User: The target is an SRPBCC family protein from Pseudomonadota.

Target sequence: MIRLLALTMGAALALAPAAEAHGPPRLKLEMQQKLDATPDEVWTAIGRFDDMSWHPAIASLELTGDGSADQPETSTRVLHLKSDAGDPTITEVLSKWQPEKHCYAYRIEAVEVTVLPVTNYAATLCVKDEGGKAVVNWKGGFYRGYPNNEPPPELSDEAAIKAVTGVYQAGLDALAERFGKAE

Starting binder: MKEEILKKAEELFKKYLSKEGNLNQYIIKAIKKEDKELYLILIKFLEEGYSLYYKNVDNFIKDFEEFYEKLIK

Modelled complex:
Amino acid sequence: MIRLLALTMGAALALAPAAEAHGPPRLKLEMQQKLDATPDEVWTAIGRFDDMSWHPAIASLELTGDGSADQPETSTRVLHLKSDAGDPTITEVLSKWQPEKHCYAYRIEAVEVTVLPVTNYAATLCVKDEGGKAVVNWKGGFYRGYPNNEPPPELSDEAAIKAVTGVYQAGLDALAERFGKAE
Amino acid sequence: MKEEILKKAEELFKKYLSKEGNLNQYIIKAIKKEDKELYLILIKFLEEGYSLYYKNVDNFIKDFEEFYEKLIK
């Protein structure tokens, strides 16, 4: 009476095409924090490509290249992260400069995957206006640190999301402490 | 020119992707030094969510052409 098992075995062979799936998907992350401050007040604190002092993970920043801070595809910064060991850095380039909209976009140009387990990272940082209150919106797109199939756990999709979430959450929490949360 | 950009994309495949199959940040950085225009297009291609990984040149060119046509419209 159990004659349908042969048909399910045939369906299992039809799943072989899944083995031809290409590498990692592009991961997306968007986080927000509404603050008890005006958009201009918050933009003054976070809207400078040359100043990341508001973020608790950043020990120092230096502009490189031509030293500019408002030139898309030219302005570059090196972020020195707080660390007990070594001098972990992230090099970033400004990709879009829209201060009139309280937005800028940037990409990572260089990072060791042991520092941040991502590749081809791009992000936008904006301060939106919601009823006269600032809403910081931080949106990122990236791939895991290991571009081929079967990543080690520390360079997996989950590791990439966790690491970037930690960066965004730490920054947003610091702003919430500084300016106060709003509803 | 669409035709010129597609030829550059095919040459990129031959130089970098035929062995590795992926558009990682190191290959993208190398292309920035060689051809800034192609670099910027590739960055936008990846930001649109296209595959990081290609083993077949025809699939890469098909996706790249589809993206590029969106970009210039």
């Amino acid at each position: 009476m159990i004659r349908l098992l042969a048909l399910t075995m045939g369906a299992a062979l039809a799943l072989a095409p899944a083995a031809e799936a290409h590498g990692p998907p592009r991961l997306k992350l968007e986080m927000q924090q509404k603050l008890d401050a005006t958009p201009d007040e918050v933009w003054t604190a976070i809207g400078r490509f040359d100043d990341m002092s508001w973020h608790p993970a950043i020990a120092s920043l230096e502009l490189t290249g031509d030293g500019s801070a408002d030139q898309p595809e030219t302005s570059t910064r090196v972020l020195h992260l707080k660390s007990d060991a070594g001098d972990p850095t992230i090099t970033e380039v400004l990709s879009k400069w829209q201060p009139e909209k309280h937005c800028y976009a940037y990409r990572i140009e260089a990072v060791e995957v042991t520092v941040l387990p991502v590749t081809n990272y791009a992000a936008t940082l904006c301060v939106k206006d919601e009823g006269g209150k600032a809403v910081v919106n931080w949106k990122g797109g990236f791939y895991r640190g290991y571009p081929n199939n079967e990543p080690p756990p520390e360079l997996s999709d989950e590791a990439a999301i966790k690491a970037v979430t930690g960066v965004y959450q730490a920054g947003l929490d610091a702003l919430a402490e500084r300016f106060g949360k709003a509803e | 020119m669409k035709e010129e950009i597609l030829k550059k994309a095919e040459e990129l495949f031959k130089k970098y992707l035929s062995k590795e199959g992926n558009l990682n940040q190191y290959i993208i950085k190398a292309i920035k030094k060689e051809d800034k225009e192609l670099y910027l297009i590739l960055i936008k291609f990846l930001e649109e969510g296209y595959s990081l990984y290609y083993k077949n040149v025809d699939n890469f060119i098909k996706d790249f052409e589809e993206f590029y046509e969106k970009l210039i419209k």

All structures and binding outcomes here are predicted from a modelled interface rather than measured.

What does N22Q/L23I/L46V/E47V do? Binder Asn22 contacts target Pro147 and Asn148, Leu23 bonds to target Asn120, Leu46 meets target Arg26, Asn120 and Tyr143, and Glu47 rests on target Ala122.

Reply: It ranks far lower, with no reliable pose, so the start remains the parent. The shorter valines may fail to reach the target, though any of the four changes could be responsible.

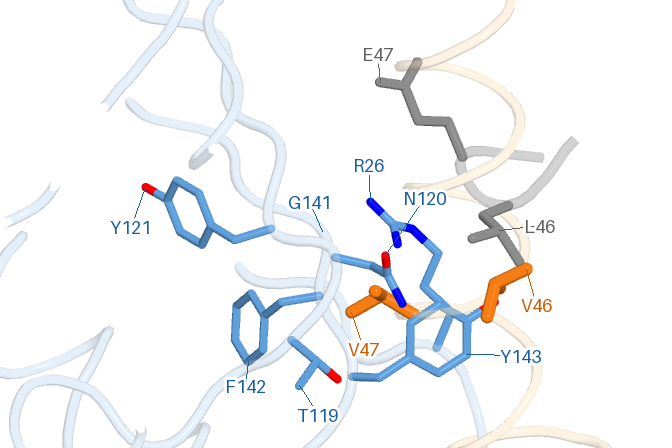
L46V/E47V overlaid on the parent's pose near target Arg26, Asn120 and Tyr143, with old side chains gray, new ones orange and target residues blue. Throughout, dashed lines are the polar contacts of just the one model drawn; a bond that most other predictions lack is treated as absent in the text.

User: And Y50V/L52F? Binder Tyr50's backbone bonds to target Tyr143, while Leu52 nestles against target Pro24, Tyr143 and Pro147.

Reply: This is predicted to diminish binding sharply. No dependable placement emerges; perhaps branched valine distorts the loop or phenylalanine crowds it.

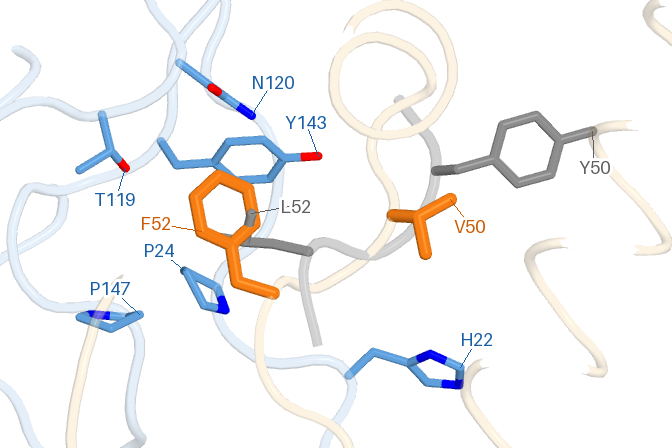
Y50V/L52F near target Pro24, Tyr143 and Pro147.

User: What about K29L/Y53T? Binder Lys29 grazes target Glu109 and Ala110, and Tyr53 lies against target His22 and Gly23.

Reply: The modelled interface improves, making this the parent. Leu29, in helix 2, sits against target Glu109, Thr53 makes only light contacts, and binder Leu46 loses its backbone bond to target Arg26. The added packing may outweigh those losses.

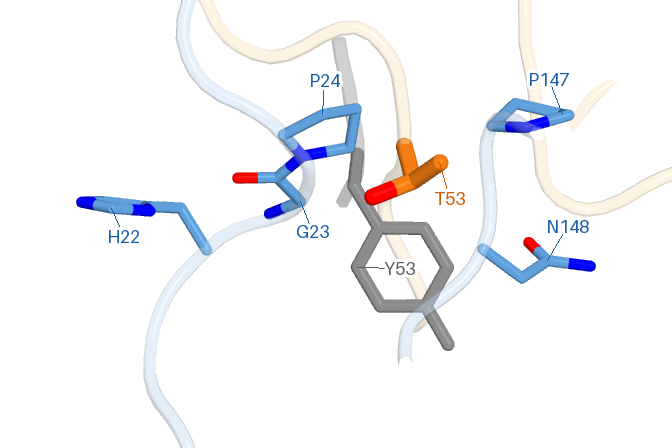
Y53T near target His22, Gly23 and Pro147.

User: How does L23I/L46E fare? Binder Leu23's backbone bonds to target Asn120. Leu46, in helix 3, covers target Asn120 and Tyr143, with a backbone bond to the latter.

Reply: It is a far poorer predicted binder, without a trustworthy pose. Burying a charge beside an aromatic ring could be costly, although L23I may contribute.

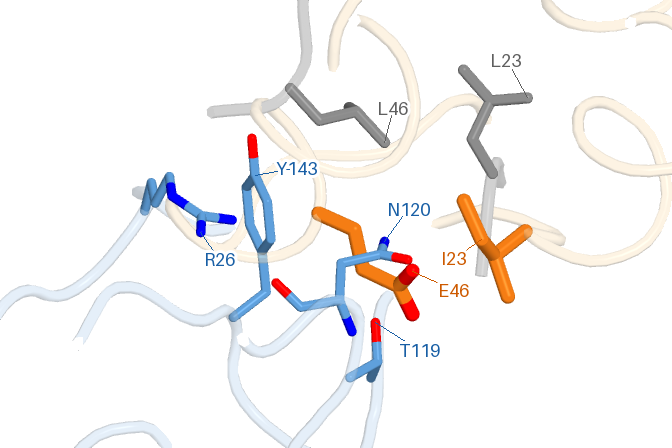
L23I/L46E overlaid on the parent's pose near target Asn120 and Tyr143.

User: And Q25E/L52Q/K55H? Binder Gln25 touches target Thr119 and bonds to Asn120's backbone. Binder Leu52 meets target Pro24, Tyr143 and Pro147, while Lys55 has no lasting contact.

Reply: This step ranks higher and becomes the parent. Glu25 keeps those contacts and adds target Glu109. Gln52 hydrogen-bonds to target Thr119 and Asn120 while staying against Tyr143, and His55 brushes target Asn148. Binder Tyr39 also gains a bond to target Glu73, and Thr53 settles on target Gly23. Satisfying more polar groups plausibly helps.

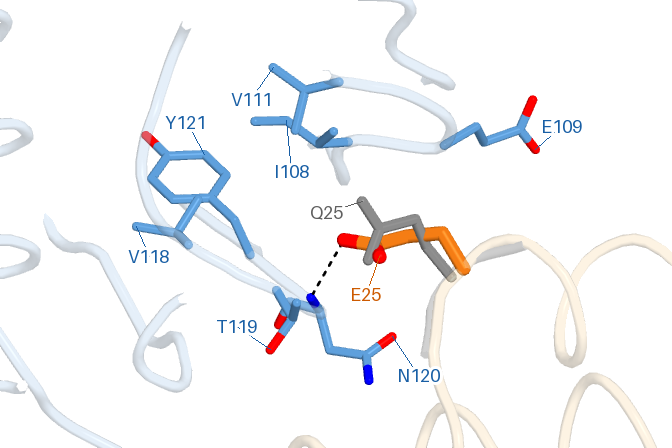
Q25E near target Glu109, Thr119 and Asn120.

User: What follows from L46F/Y50F/Q52H? All three binder residues contact target Tyr143; Leu46 also meets target Asn120, and Gln52 bonds to target Thr119 and Asn120.

Reply: The modelled interface deteriorates greatly. The phenylalanines keep similar contacts, with Phe46's backbone bond moving to target Arg26. His52 lacks the bond to target Thr119, and binder Glu47 leaves target Ala122, suggesting that the new rings fit less well.

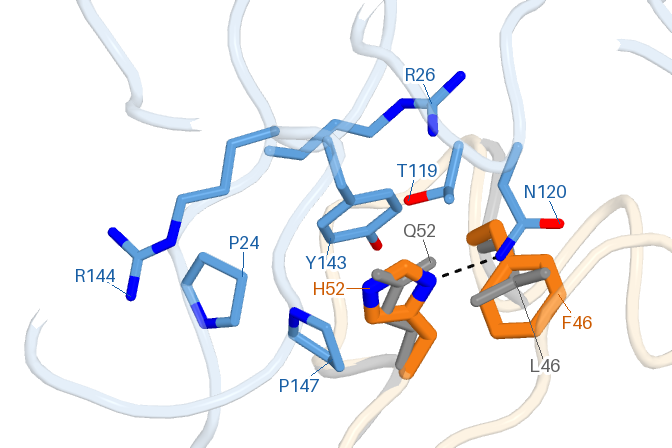
L46F/Q52H near target Arg26, Thr119, Asn120 and Tyr143.

User: And E25D/K32E/E47Q/Y50F? Binder Glu25 bonds to target Asn120, Lys32 forms a salt bridge with target Glu109, Glu47 touches target Ala122, and Tyr50 bonds to target Tyr143.

Reply: The set is computed to be highly unfavorable, leaving the pose uncertain. Asp25 may be too short for its bond, and Glu32 may repel target Glu109.

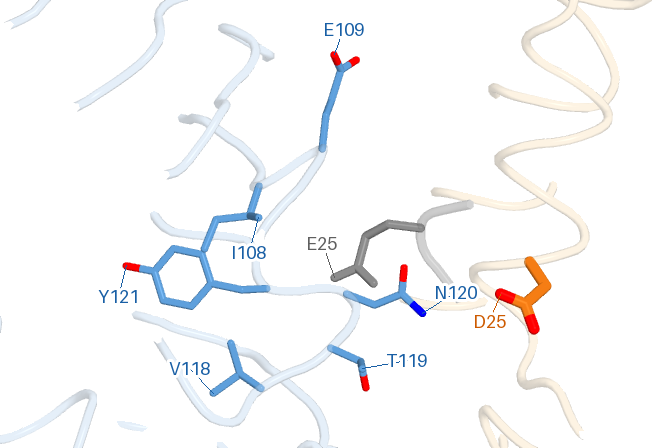
E25D overlaid on the parent's pose near target Glu109 and Asn120.

User: What does N22I/Y26K do? Binder Asn22 leans on target Pro147 from a loop, and Tyr26 has no stable partner.

Reply: It is predicted to boost binding and is carried forward. Ile22 still meets target Pro147, Lys26 stays free, and binder Thr53 loses a bond to that proline's backbone. A nonpolar side chain may suit the proline ring better, though neither change is tested alone.

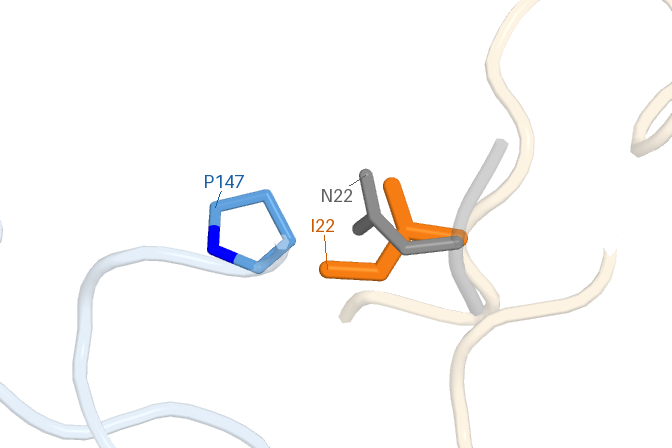
N22I beside target Pro147.

User: How about E25Q/T53Y/L71E? Binder Glu25 contacts target Glu109, Thr119 and Asn120, Thr53 skims the target loops around Gly23 and Pro147, and binder Leu71 lies outside the interface.

Reply: It ranks far below the parent. Gln25 bonds to the backbones of target Ile108 and Asn120 but loses its packing, which may be the cost. Tyr53 reaches target Gly23, and Glu71 finds no partner.

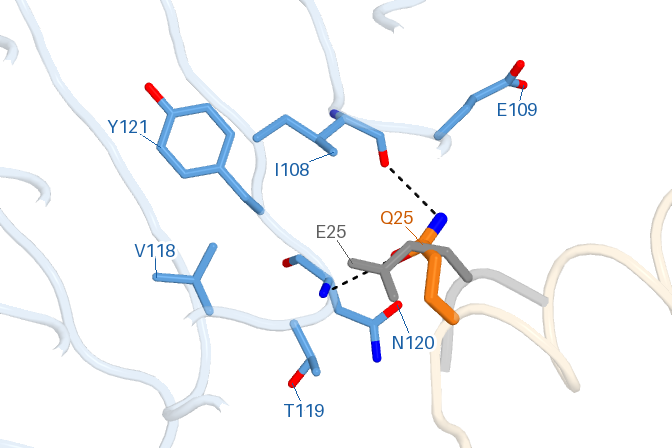
E25Q near target Ile108, Glu109 and Asn120.

User: And E25Q/E47Y/T53Y? Binder Glu25 and Thr53 start as before, with Glu47 against target Ala122.

Reply: Predicted binding diminishes steeply, and the binder cannot be placed with confidence. Tyr47 may be too bulky, compounding any loss at position 25.

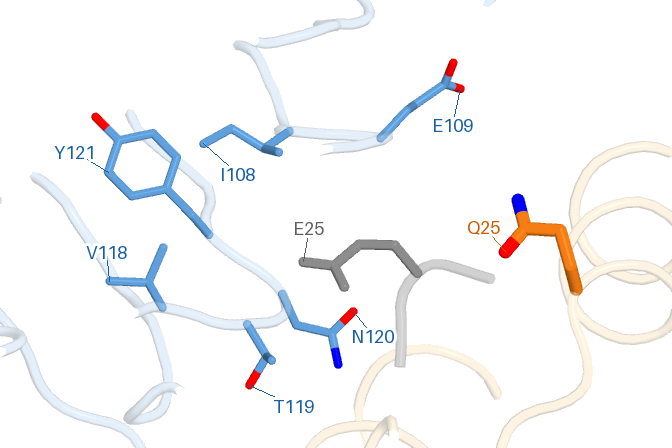
E25Q overlaid on the parent's pose near target Thr119 and Asn120.

User: What of E25Q/I43D? Binder Glu25 has the same partners, and Ile43, in helix 3, lies along target Arg107.

Reply: This is a much poorer predicted binder. Asp43 forms a salt bridge with target Arg107 but approaches target Glu73, where repulsion may cancel the gain. Gln25 merely rests on target Asn120, and binder Leu46 loses its backbone bond to target Tyr143.

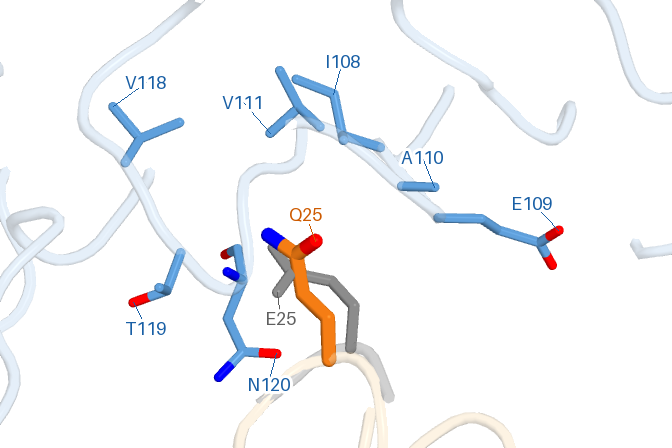
E25Q near target Glu109, Val111 and Asn120.

User: And E25Q/K26E/T53Y? Binder Glu25 holds target Asn120's backbone, Lys26 is free, and Thr53 only skims the target.

Reply: It ranks much lower. Tyr53 meets target His22 and Gly23 and bonds to Asn148, while binder Glu26 stays free. Gln25 retains only faint contacts, a loss the tyrosine apparently cannot offset.

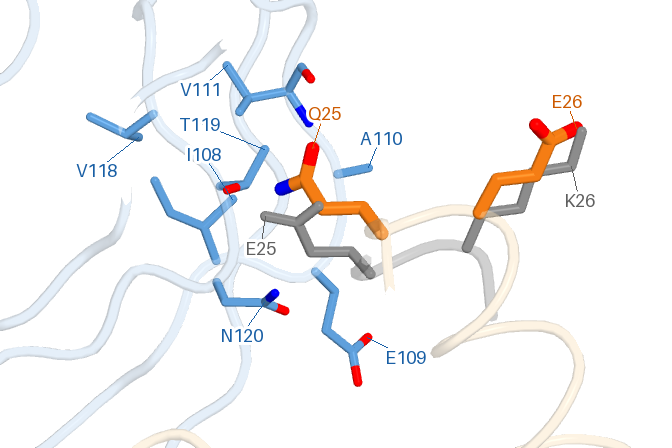
E25Q/K26E near target Glu109, Thr119 and Asn120.

User: What happens with E25Q/T53A, starting from those same contacts?

Reply: The modelled interface deteriorates severely. Gln25 loses its bond to target Asn120, while Ala53 touches lightly, much as threonine does. That points toward position 25 as the cause.

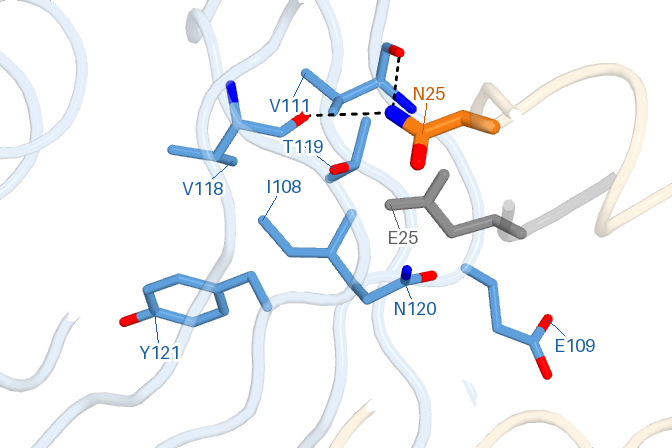
E25N near target Glu109, Thr119 and Asn120.

User: How does E25N/L40R/Q52R/H55N fare? Binder Glu25 and Gln52 both engage target Thr119 and Asn120, Leu40 rests on target Glu73, and His55 brushes target Asn148.

Reply: It is computed to be strongly unfavorable, with no credible pose. Asn25 may fall short of the target backbone, and Arg52 may be too long for glutamine's site.

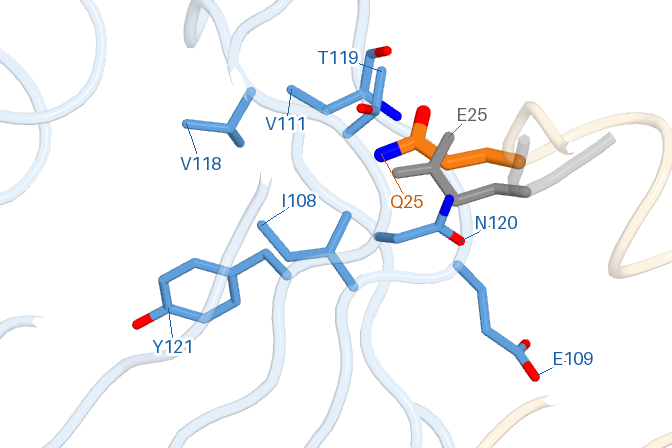
E25Q near target Val118, Thr119 and Asn120.

User: And Q52E/Y54A? Binder Gln52 bonds to target Thr119 and Asn120 beside Tyr143, and binder Tyr54 grazes target His22.

Reply: The pair is predicted to diminish binding greatly, and the pose is unresolved. Glutamate lacks glutamine's hydrogen-bond donor, which may matter here; removing Tyr54 could also loosen the loop.

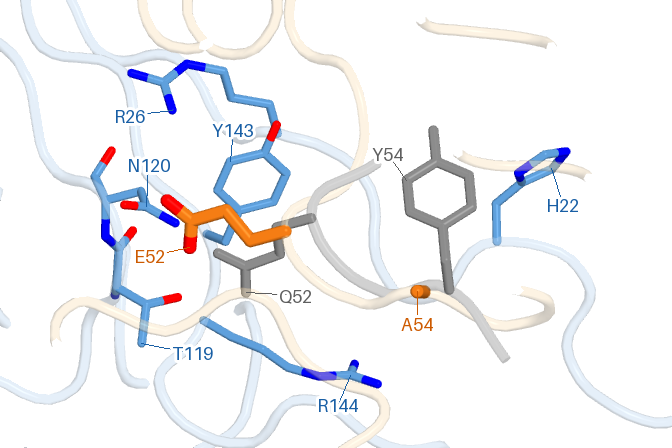
Q52E/Y54A overlaid on the parent's pose near target His22, Asn120 and Tyr143.

User: What about L17T/I28L/D35S/T53A? Binder Leu17 and Asp35 lack steady partners, Ile28 just reaches target Asn120, and Thr53 skims the target loops.

Reply: It is a better predicted binder and becomes the parent. Thr17 and Ser35 stay off the target, Leu28 grazes target Asn120, and Ala53 brushes target His22, Gly23 and Pro147. These contacts do not explain the gain.

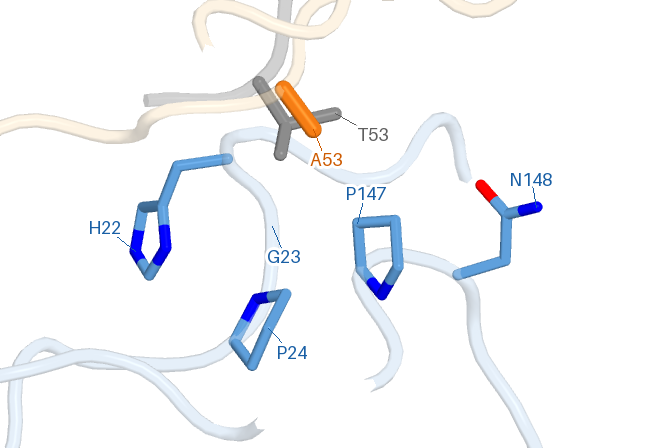
T53A near target His22, Gly23 and Pro147.

User: And I43L/G49A? Binder Ile43 lies against target Arg107, and the loop residue Gly49 lightly touches target Arg26 and Tyr143.

Reply: This step ranks far lower. The binder adopts a different pose, with Leu43 disengaged and Ala49's backbone bonded to target Arg26. The parent's fit may depend on isoleucine's shape or glycine's backbone freedom.

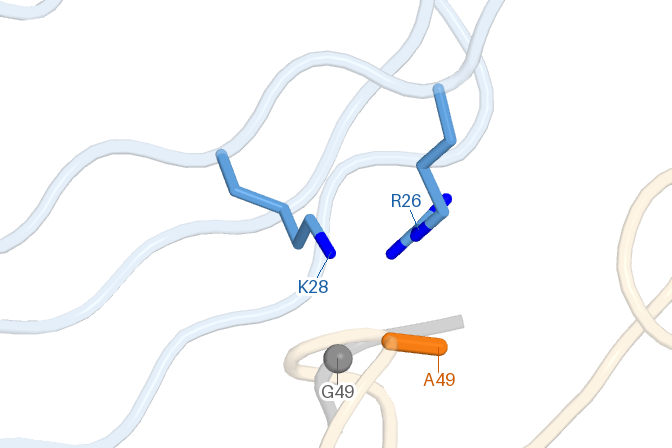
G49A near target Arg26 and Lys28, with the parent overlaid on the new pose.

User: What does N24T/E25Q do? Binder Asn24 brushes target Asn120, while Glu25 bonds to that residue's backbone and contacts target Glu109 and Thr119.

Reply: It is computed to be very unfavorable. Thr24 remains a light contact, and Gln25 bonds to target Asn120 through both backbone and side chain. Its lost packing is again a possible cause.

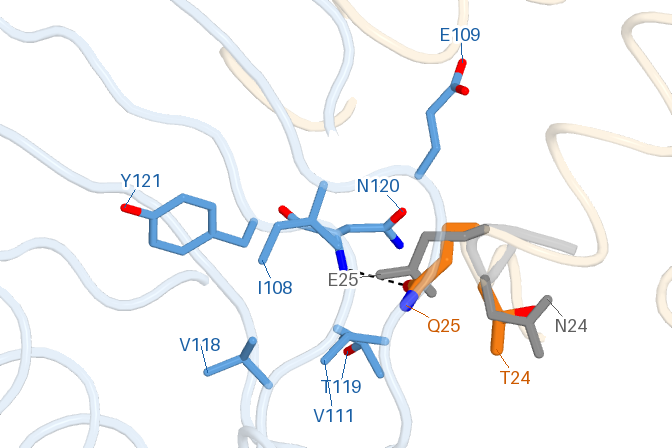
N24T/E25Q near target Glu109, Thr119 and Asn120.

User: Which design is best overall, and what does this target want?

Reply: The parent produced by L17T/I28L/D35S/T53A ranks far higher than the start and has a confidently predicted interface. In all, it carries L17T/N22I/Q25E/Y26K/I28L/K29L/D35S/L52Q/Y53A/K55H.

Its sequence: MKEEILKKAEELFKKYTSKEGILNEKILLAIKKESKELYLILIKFLEEGYSQAYHNVDNFIKDFEEFYEKLIK

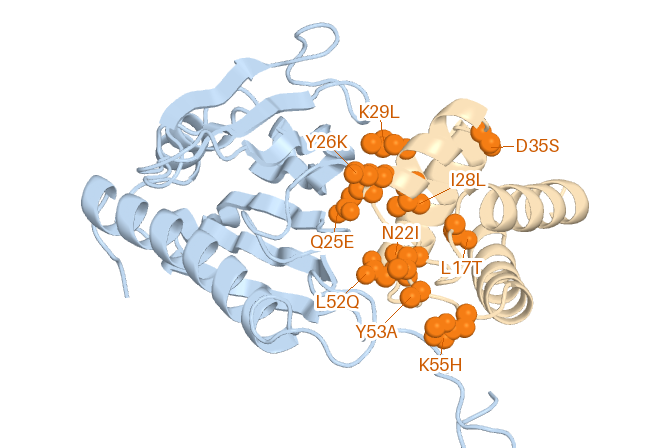
The final complex, with the target pale blue, the binder pale orange and side chains that differ from the start as orange spheres.

The predictions favor engaging target Thr119 and Asn120 with binder Glu25 and Gln52, supported by Leu23's backbone. Every variant replacing Glu25 or Gln52 ranks far lower, although always alongside other changes.

Around that polar center, they favor aliphatic side chains: Ile22 on target Pro147, Leu40 on target Glu73, Ile43 on target Arg107 and Leu46 on target Tyr143. Binder Tyr39 bonds to target Arg107, Glu47 rests on target Ala122, and Tyr50's backbone bonds to target Tyr143. Binder position 53 can stay small.

They argue against amides or shorter residues at binder position 25, acids at 43 or 46, and charges or rings at 52. An extra hydrogen bond or salt bridge is no sign of better predicted binding when the central contacts weaken.